# Mutations in a nanobody directed at a putative phage tail assembly chaperone

The target was a putative phage tail assembly chaperone from uncultured Desulfobacter sp.

Target sequence: MSEKTDVTLTINGTTLKFSVGSEDQERLIDELKTDSKVAPMHNFLTRTVDQESKEGLKPFLKMPAAVMQIGEKVVESSTPAIKITVGE

Starting nanobody, numbered sequentially along the chain: QVQLQESGGGLVQAGSSLRLACAATGSSVSIFVPGWYRQAPGKQRGMVAIIFRAGRAFYADSVKGRFTISRDNAKNTVYLQMNSLKPEDTATYYCHANGLKLSGEGPTEKNYWGQGTQVTVSS

Predicted complex (target, then binder):
Amino acid sequence: MSEKTDVTLTINGTTLKFSVGSEDQERLIDELKTDSKVAPMHNFLTRTVDQESKEGLKPFLKMPAAVMQIGEKVVESSTPAIKITVGE
Amino acid sequence: QVQLQESGGGLVQAGSSLRLACAATGSSVSIFVPGWYRQAPGKQRGMVAIIFRAGRAFYADSVKGRFTISRDNAKNTVYLQMNSLKPEDTATYYCHANGLKLSGEGPTEKNYWGQGTQVTVSS
Repeated sequence: MSEKTDVTLTINGTTLKFSVGSEDQERLIDELKTDSKVAPMHNFLTRTVDQESKEGLKPFLKMPAAVMQIGEKVVESSTPAIKITVGE
Repeated sequence: QVQLQESGGGLVQAGSSLRLACAATGSSVSIFVPGWYRQAPGKQRGMVAIIFRAGRAFYADSVKGRFTISRDNAKNTVYLQMNSLKPEDTATYYCHANGLKLSGEGPTEKNYWGQGTQVTVSS
């Protein structure tokens, strides 16, 4: 039974929603072990985007830099909320 | 366009530590997911560690708990702290990053590799 984490991002006023399961992240990380990064991240975003956000994501999918930035943020935001920081 | 320069390799005994550095130079280039890869003679090159811009890192199982990747975005430099080195860690270590090369049809993904630095761990 796969549990999914909901991620909501706002980019230039556009709200994009994703549902990310552990299998989605594990597949992405395995694919990132090679020297190709944009295609795995592109596929991760299309695989995890919620139906209502597909049209809003589309323009960003044409921009490799946006694909990487959004994808990294979705991965980071799908981690459990507890953060432990060694402060200064 | 983008050049990656590794430093910090060498010959050490098992149990020792080394710190590798990779400095990125070049004009106006967006790089992402920098990391370290290694290749021993007769083996395929494999990922050691990669790091996202905000600091989330991923490691090969064989180095988890012993190696730490970090980045200094202001200096465009990525570090690999290697502790508790084993003879099995002997390899040429390469810095790698993806970047975008502008062309007449838009940006395309390009791989940038350093020339490699040798790490040799004797028993």

All structures and changes in binding were computed, and none was measured.

Step 1. In CDR3, p.Asn111Trp was predicted to disfavor binding relative to the starting design, which remained the template (the best design so far). Asn111 had rested against target Asp35; tryptophan did so too, hydrogen-bonded to its backbone and reached target Ser36. These added contacts did not explain the loss.

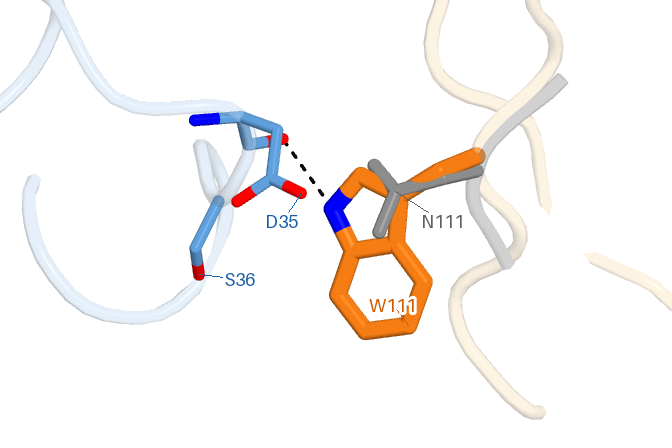
p.Asn111Trp beside target Asp35 and Ser36, with the old side chain gray, the new one orange and target residues blue. Here and below, any dashes link polar atoms that lie close in one sampled model; the discussion ignores those that don't recur across predictions.

Step 2. For p.Ile50Asp, p.Arg53Met and p.Phe58Leu in CDR2, the computed consequence for complex formation was a large loss. In the template, Ile50 lay against target Leu32, Phe58 met target Ile29, and Arg53 made a backbone hydrogen bond with target Glu72. The variant could not be placed reliably on the target and was dropped, with no single mutation identifiable as the cause.

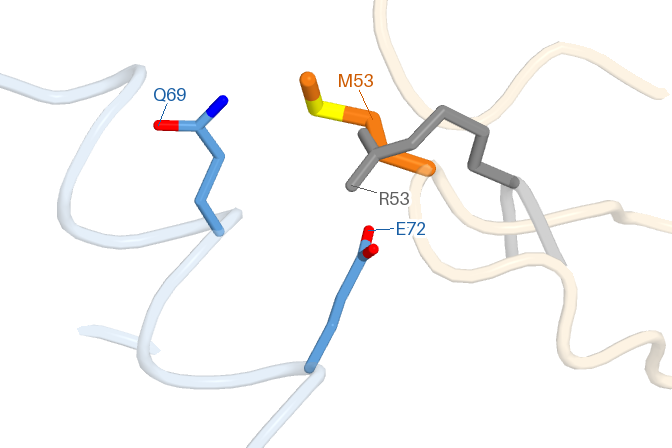
p.Arg53Met with target Gln69 and Glu72.

Step 3. Following p.Ile50Thr and p.Phe52Met in CDR2 and p.Leu100Ala in CDR3, the nanobody was expected to bind far less tightly, and the template stood. Ile50 and Phe52 had shared target Leu32, Phe52 also met target Glu72 and Val75, and Leu100 covered target Pro64 and Ala65. No dependable complex emerged, possibly because the mutations together reduced nonpolar packing against the target's helices.

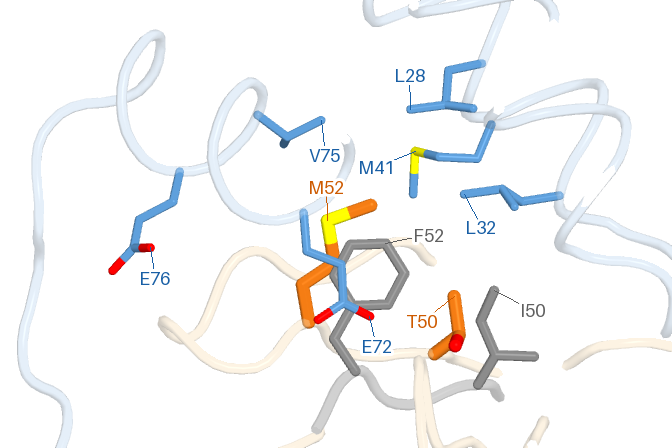
p.Phe52Met and p.Ile50Thr among target Leu32, Met41, Glu72 and Val75.

Step 4. The nanobody bearing p.Phe52Leu alone was modelled to bind less well than the template and was set aside. Leucine still touched target Glu72 and Val75 but no longer reached target Leu32. This suggested that the larger aromatic ring was needed to span these helical residues.

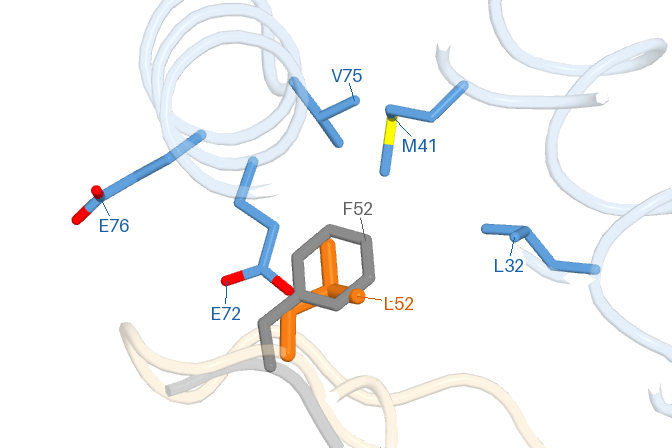
p.Phe52Leu facing target Leu32, Glu72 and Val75.

Step 5. The CDR1 mutation p.Phe32Gln was evaluated, and the prediction was roughly neutral, leaving the template unchanged. Phenylalanine had packed against target Met68, whereas glutamine only grazed target Met68 and Glu72. Binder Tyr37 and Phe52 gained contact with target Thr34 and Met41, respectively, while binder Asn98 lost its hydrogen bond to the target Asp35 backbone. These shifts may have offset one another.

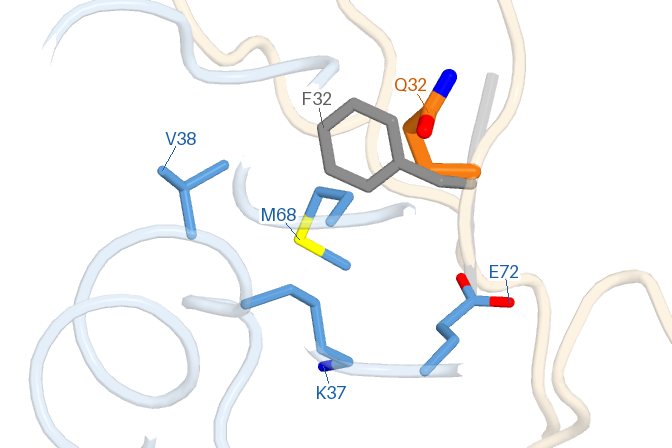
p.Phe32Gln near target Met68 and Glu72.

Step 6. When p.Ile50Asp was made alone, predicted binding was far worse, and the mutation was rejected. Isoleucine had offered a nonpolar surface to target Leu32, and with aspartate no reliable binding mode was found. The cost of burying a carboxylate against leucine was a likely reason, and this mutation could have sufficed for the loss in step 2.

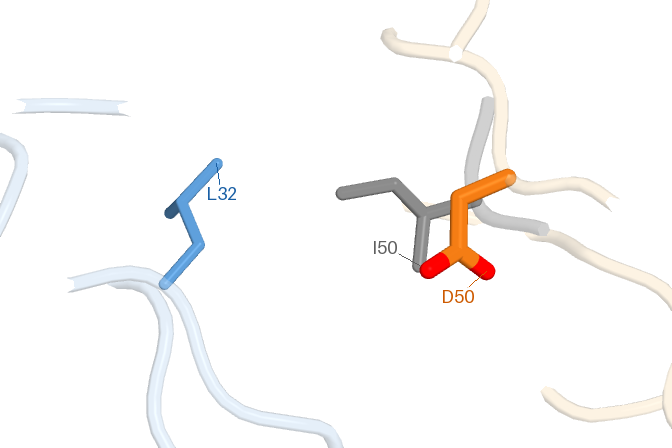
p.Ile50Asp opposite target Leu32.

Step 7. Together, p.Phe32Ile in CDR1 and p.Asn98Ser and p.Asn111Gln in CDR3 were predicted to favor binding, and this variant became the template. Ile32 preserved the packing against target Met68. Ser98 kept the hydrogen bond to the target Asp35 backbone but gave up contact with target Lys37, while Gln111 stayed against Asp35 and added a bond to its backbone. Elsewhere, binder Arg56 lost its hydrogen bond to target Thr79. The longer amide may have suited the target loop, although tryptophan had made a similar bond without benefit, and no mutation could be credited individually.

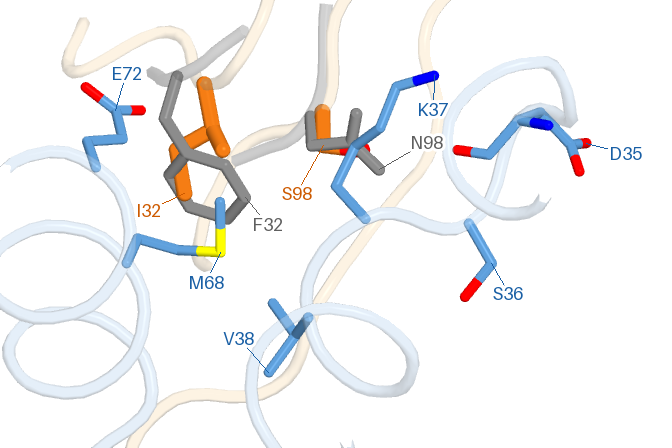
p.Phe32Ile and p.Asn98Ser with target Asp35, Lys37 and Met68.

Step 8. For p.Phe58Trp in CDR2, the computed effect on complex formation was negligible, and Phe58 was retained. Tryptophan maintained contact with target Ile29 and extended to target Val75. Binder Ile32 picked up target Lys37, while binder Trp113 lost target Asp35. The site appeared to accommodate a larger ring without profiting from it.

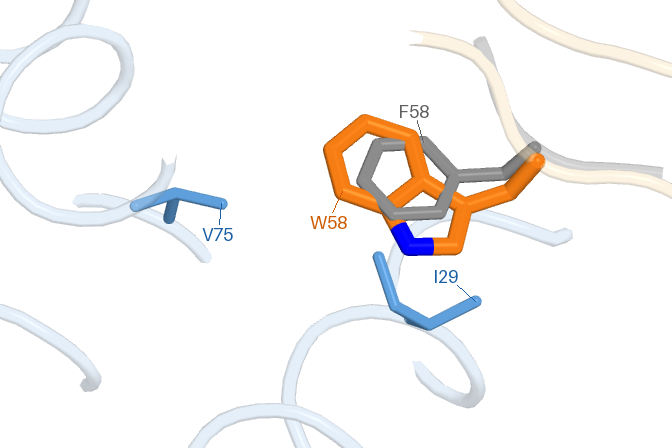
p.Phe58Trp beside target Ile29 and Val75.

Step 9. Following p.Arg56Lys in CDR2, the nanobody was expected to bind about as tightly as the template, which was kept. Arginine had only brushed target Thr79, and lysine settled against target Glu76. Binder Ile32 and Trp113 changed contacts as in step 8, and binder Tyr37 lost its hydrogen bond to the target Thr34 backbone. Either basic side chain seemed acceptable here.

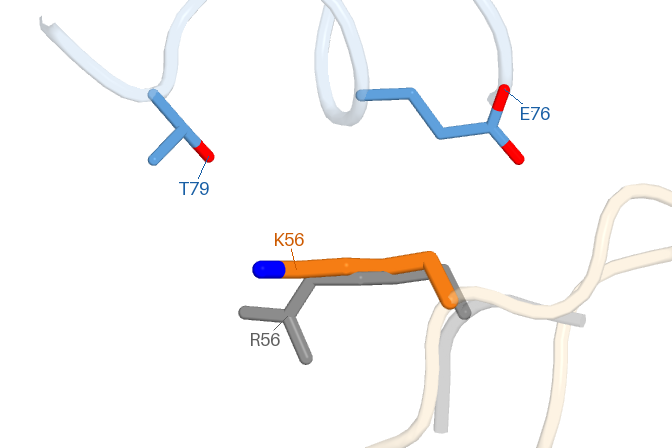
p.Arg56Lys near target Glu76 and Thr79.

Step 10. The nanobody bearing p.Glu109Met in CDR3 was modelled to bind far less well, had no trustworthy position on the target, and was discarded. Glu109 had hydrogen-bonded to the backbone of target Lys37 and Val38 and leaned against Val38. A carboxylate accepts bonds from backbone amides much better than methionine does, so the mutation probably removed a polar anchor.

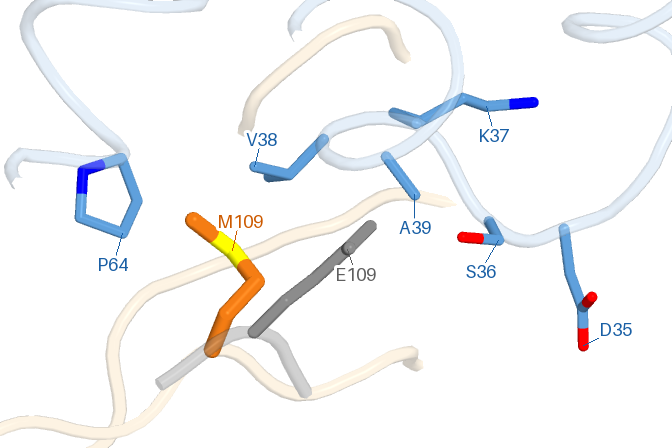
p.Glu109Met, overlaid on the template's pose, with target Ser36, Lys37 and Val38.

Step 11. The combination of p.Phe52Arg, p.Phe58Asp and p.Gln111Ile was evaluated, and the prediction was strongly unfavorable, so the template stood. In that template, Phe52 contacted target Leu32, Met41, Glu72 and Val75, Phe58 met target Ile29, and Gln111 bonded to the target Asp35 backbone. The variant's placement was uncertain. Charges on a largely nonpolar surface and removal of the amide could each have contributed.

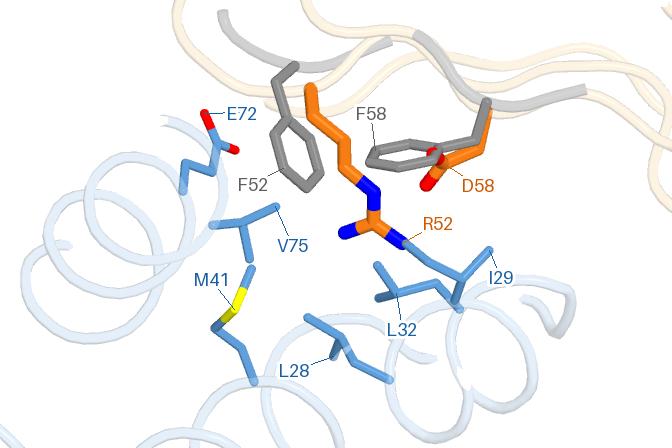
p.Phe52Arg and p.Phe58Asp, overlaid on the template's pose, with target Ile29, Leu32, Met41 and Val75.

Step 12. When p.Phe52Leu, p.Arg53Lys and p.Gln111Asn were made, predicted binding was far worse, and none was kept. Leu52 lost target Leu32 and Met41, echoing step 4, while Lys53 preserved the backbone hydrogen bond with target Glu72. Asn111 bonded to target Asp35, but neither it nor binder Ser98 now held that residue's backbone. A restored bond from binder Arg56 to target Thr79 apparently did not compensate.

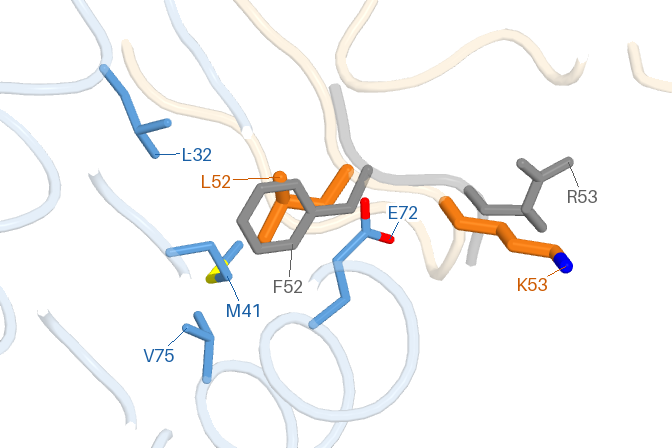
p.Phe52Leu and p.Arg53Lys with target Leu32, Met41, Glu72 and Val75.

Step 13. Jointly, p.Arg56Leu, p.Leu100Trp and p.Gln111Leu were predicted to disfavor binding strongly and were not adopted. Leu56 exchanged a marginal contact with target Thr79 for packing against target Glu72, Val75 and Glu76 and a backbone hydrogen bond with Glu72. Trp100 stayed on target Pro64 and Ala65, and binder Glu109 gained a bond to target Ser36. However, binder positions 111 and 98 lost their bonds to the target Asp35 backbone, which may have outweighed the additions.

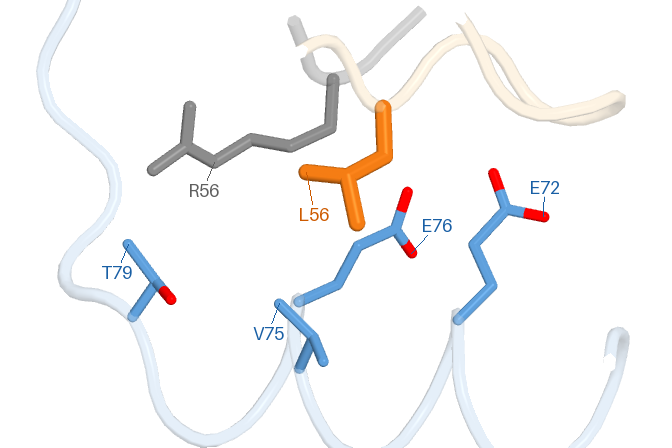
p.Arg56Leu alongside target Glu72, Val75, Glu76 and Thr79.

Step 14. For p.His96Tyr in CDR3, the computed consequence was a large loss of binding, and histidine was retained. His96 had rested against target Asp35 and hydrogen-bonded to its backbone. The variant yielded no convincing complex, perhaps because the longer phenolic side chain did not fit beside this loop.

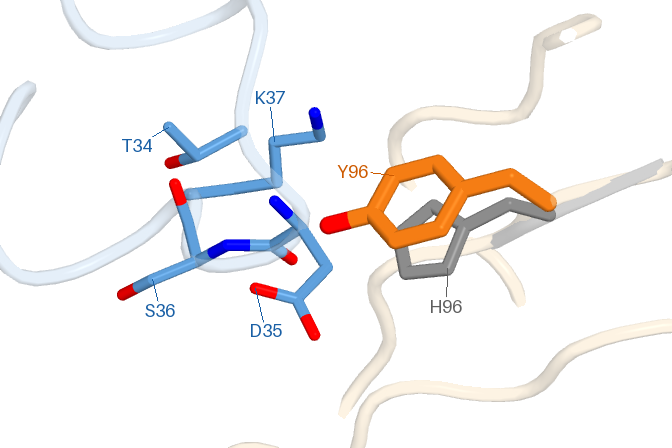
p.His96Tyr, overlaid on the template's pose, with target Thr34, Asp35, Ser36 and Lys37.

Step 15. Following p.Pro107Gln in CDR3, the nanobody was expected to bind more tightly, and it became the template. Glutamine kept proline's contact with target Pro64 and added a hydrogen bond to the target Ala65 backbone, while binder Glu109 gained packing against target Ser36. Proline cannot donate a hydrogen bond, so the new bond plausibly explained the gain, although greater loop freedom might also have helped.

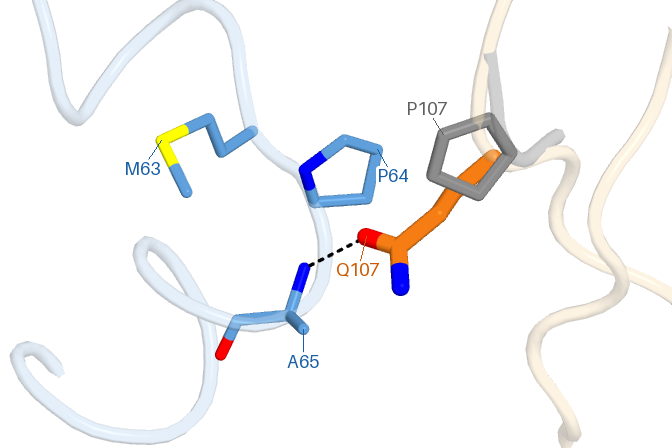
p.Pro107Gln beside target Met63, Pro64 and Ala65.

Step 16. The nanobody bearing p.Ile32Val, p.Arg53Ala and p.Lys101Glu was modelled to bind about as well as the template, which was kept. Val32 still met target Met68, and Ala53 retained the backbone hydrogen bond with target Glu72, suggesting that the arginine side chain was dispensable. CDR3 position 101 made no persistent target contact with either charge.

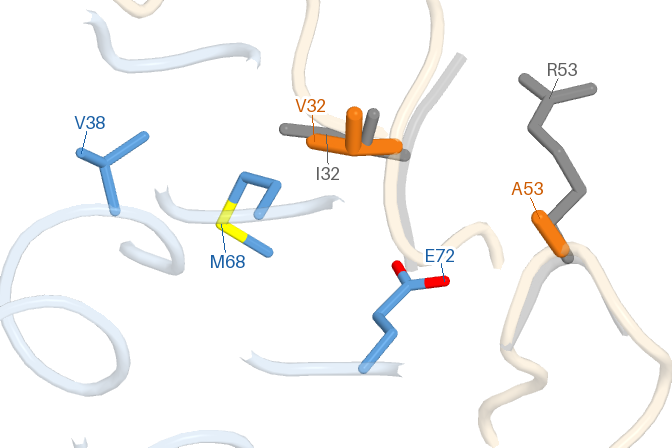
p.Ile32Val and p.Arg53Ala with target Val38, Met68 and Glu72.

Step 17. The set p.Phe52Leu, p.Arg53Leu and p.Leu100Tyr was evaluated, and the prediction was strongly unfavorable, leaving the template in place. The original residues had engaged target Leu32, Glu72 and Val75 from CDR2 and target Pro64 and Ala65 from CDR3; the new contacts could not be assigned reliably. Leu52 probably contributed, given step 4, but the other mutations were not isolated.

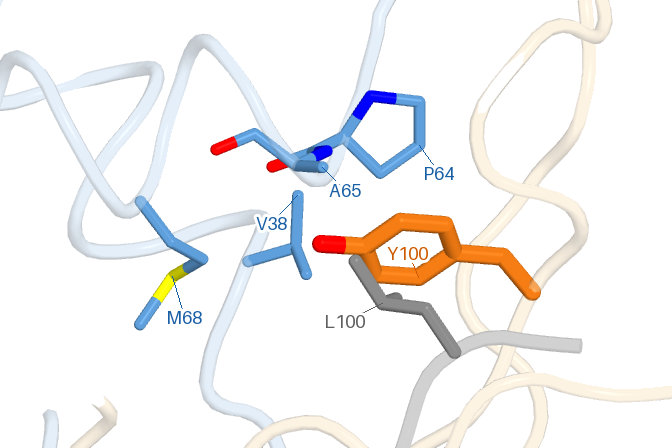
p.Leu100Tyr near target Val38, Pro64, Ala65 and Met68.

Step 18. When p.Arg56Tyr, p.Phe58Tyr and p.Leu100Asp were made, predicted binding was far worse, and the variant was rejected. Arg56 had lain against target Glu76, Phe58 against target Ile29, and Leu100 against target Pro64 and Ala65. No well-defined complex resulted. A charge facing nonpolar Pro64 and Ala65 was one possible cause, although it was not tested alone.

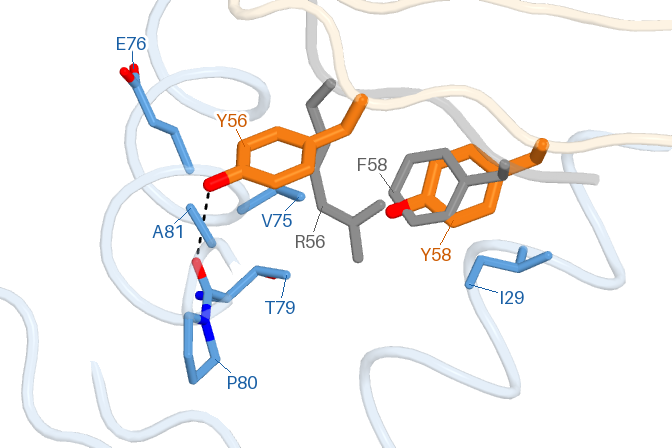
p.Arg56Tyr and p.Phe58Tyr with target Ile29, Val75, Glu76 and Thr79.

The best design overall carried p.Phe32Ile, p.Asn98Ser and p.Asn111Gln from step 7 and p.Pro107Gln from step 15. It was predicted to bind far better than the starting nanobody, and its interface was modelled with confidence.

Final sequence: QVQLQESGGGLVQAGSSLRLACAATGSSVSIIVPGWYRQAPGKQRGMVAIIFRAGRAFYADSVKGRFTISRDNAKNTVYLQMNSLKPEDTATYYCHASGLKLSGEGQTEKQYWGQGTQVTVSS

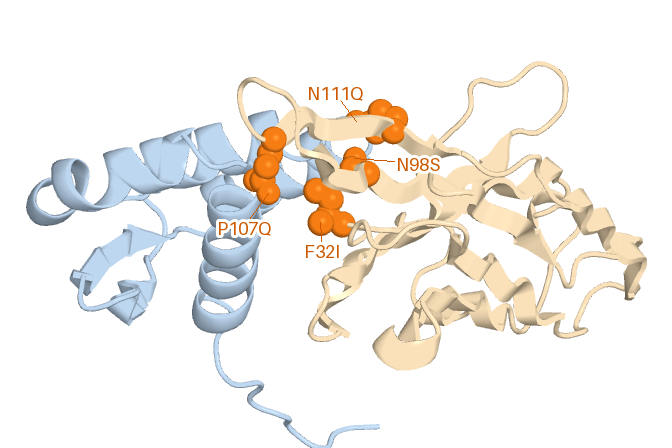
The whole final complex, with the target pale blue, the nanobody pale orange and side chains that differ from the start as orange spheres.

Against the target's helices, the predictions favored nonpolar binder residues: isoleucine at 50 on target Leu32, phenylalanine at 52 spanning target Leu32, Glu72 and Val75, and phenylalanine or tryptophan at 58 on target Ile29. Leucine remained the preferred residue at binder position 100, although it was only ever replaced alongside other mutations.

Along the target's accessible backbone, they favored polar CDR3 side chains: His96, Ser98 and Gln111 around target Asp35, Glu109 at target Lys37 and Val38, and Gln107 at target Ala65. Binder positions 32, 53, 56 and 101 tolerated at least some substitution. The changes to avoid, on these predictions, were charge in the nonpolar patch, leucine in place of the ring at 52, bulkier aromatics at 96 or 111, and nonpolar replacements for the residues that hydrogen-bonded to the target's backbone.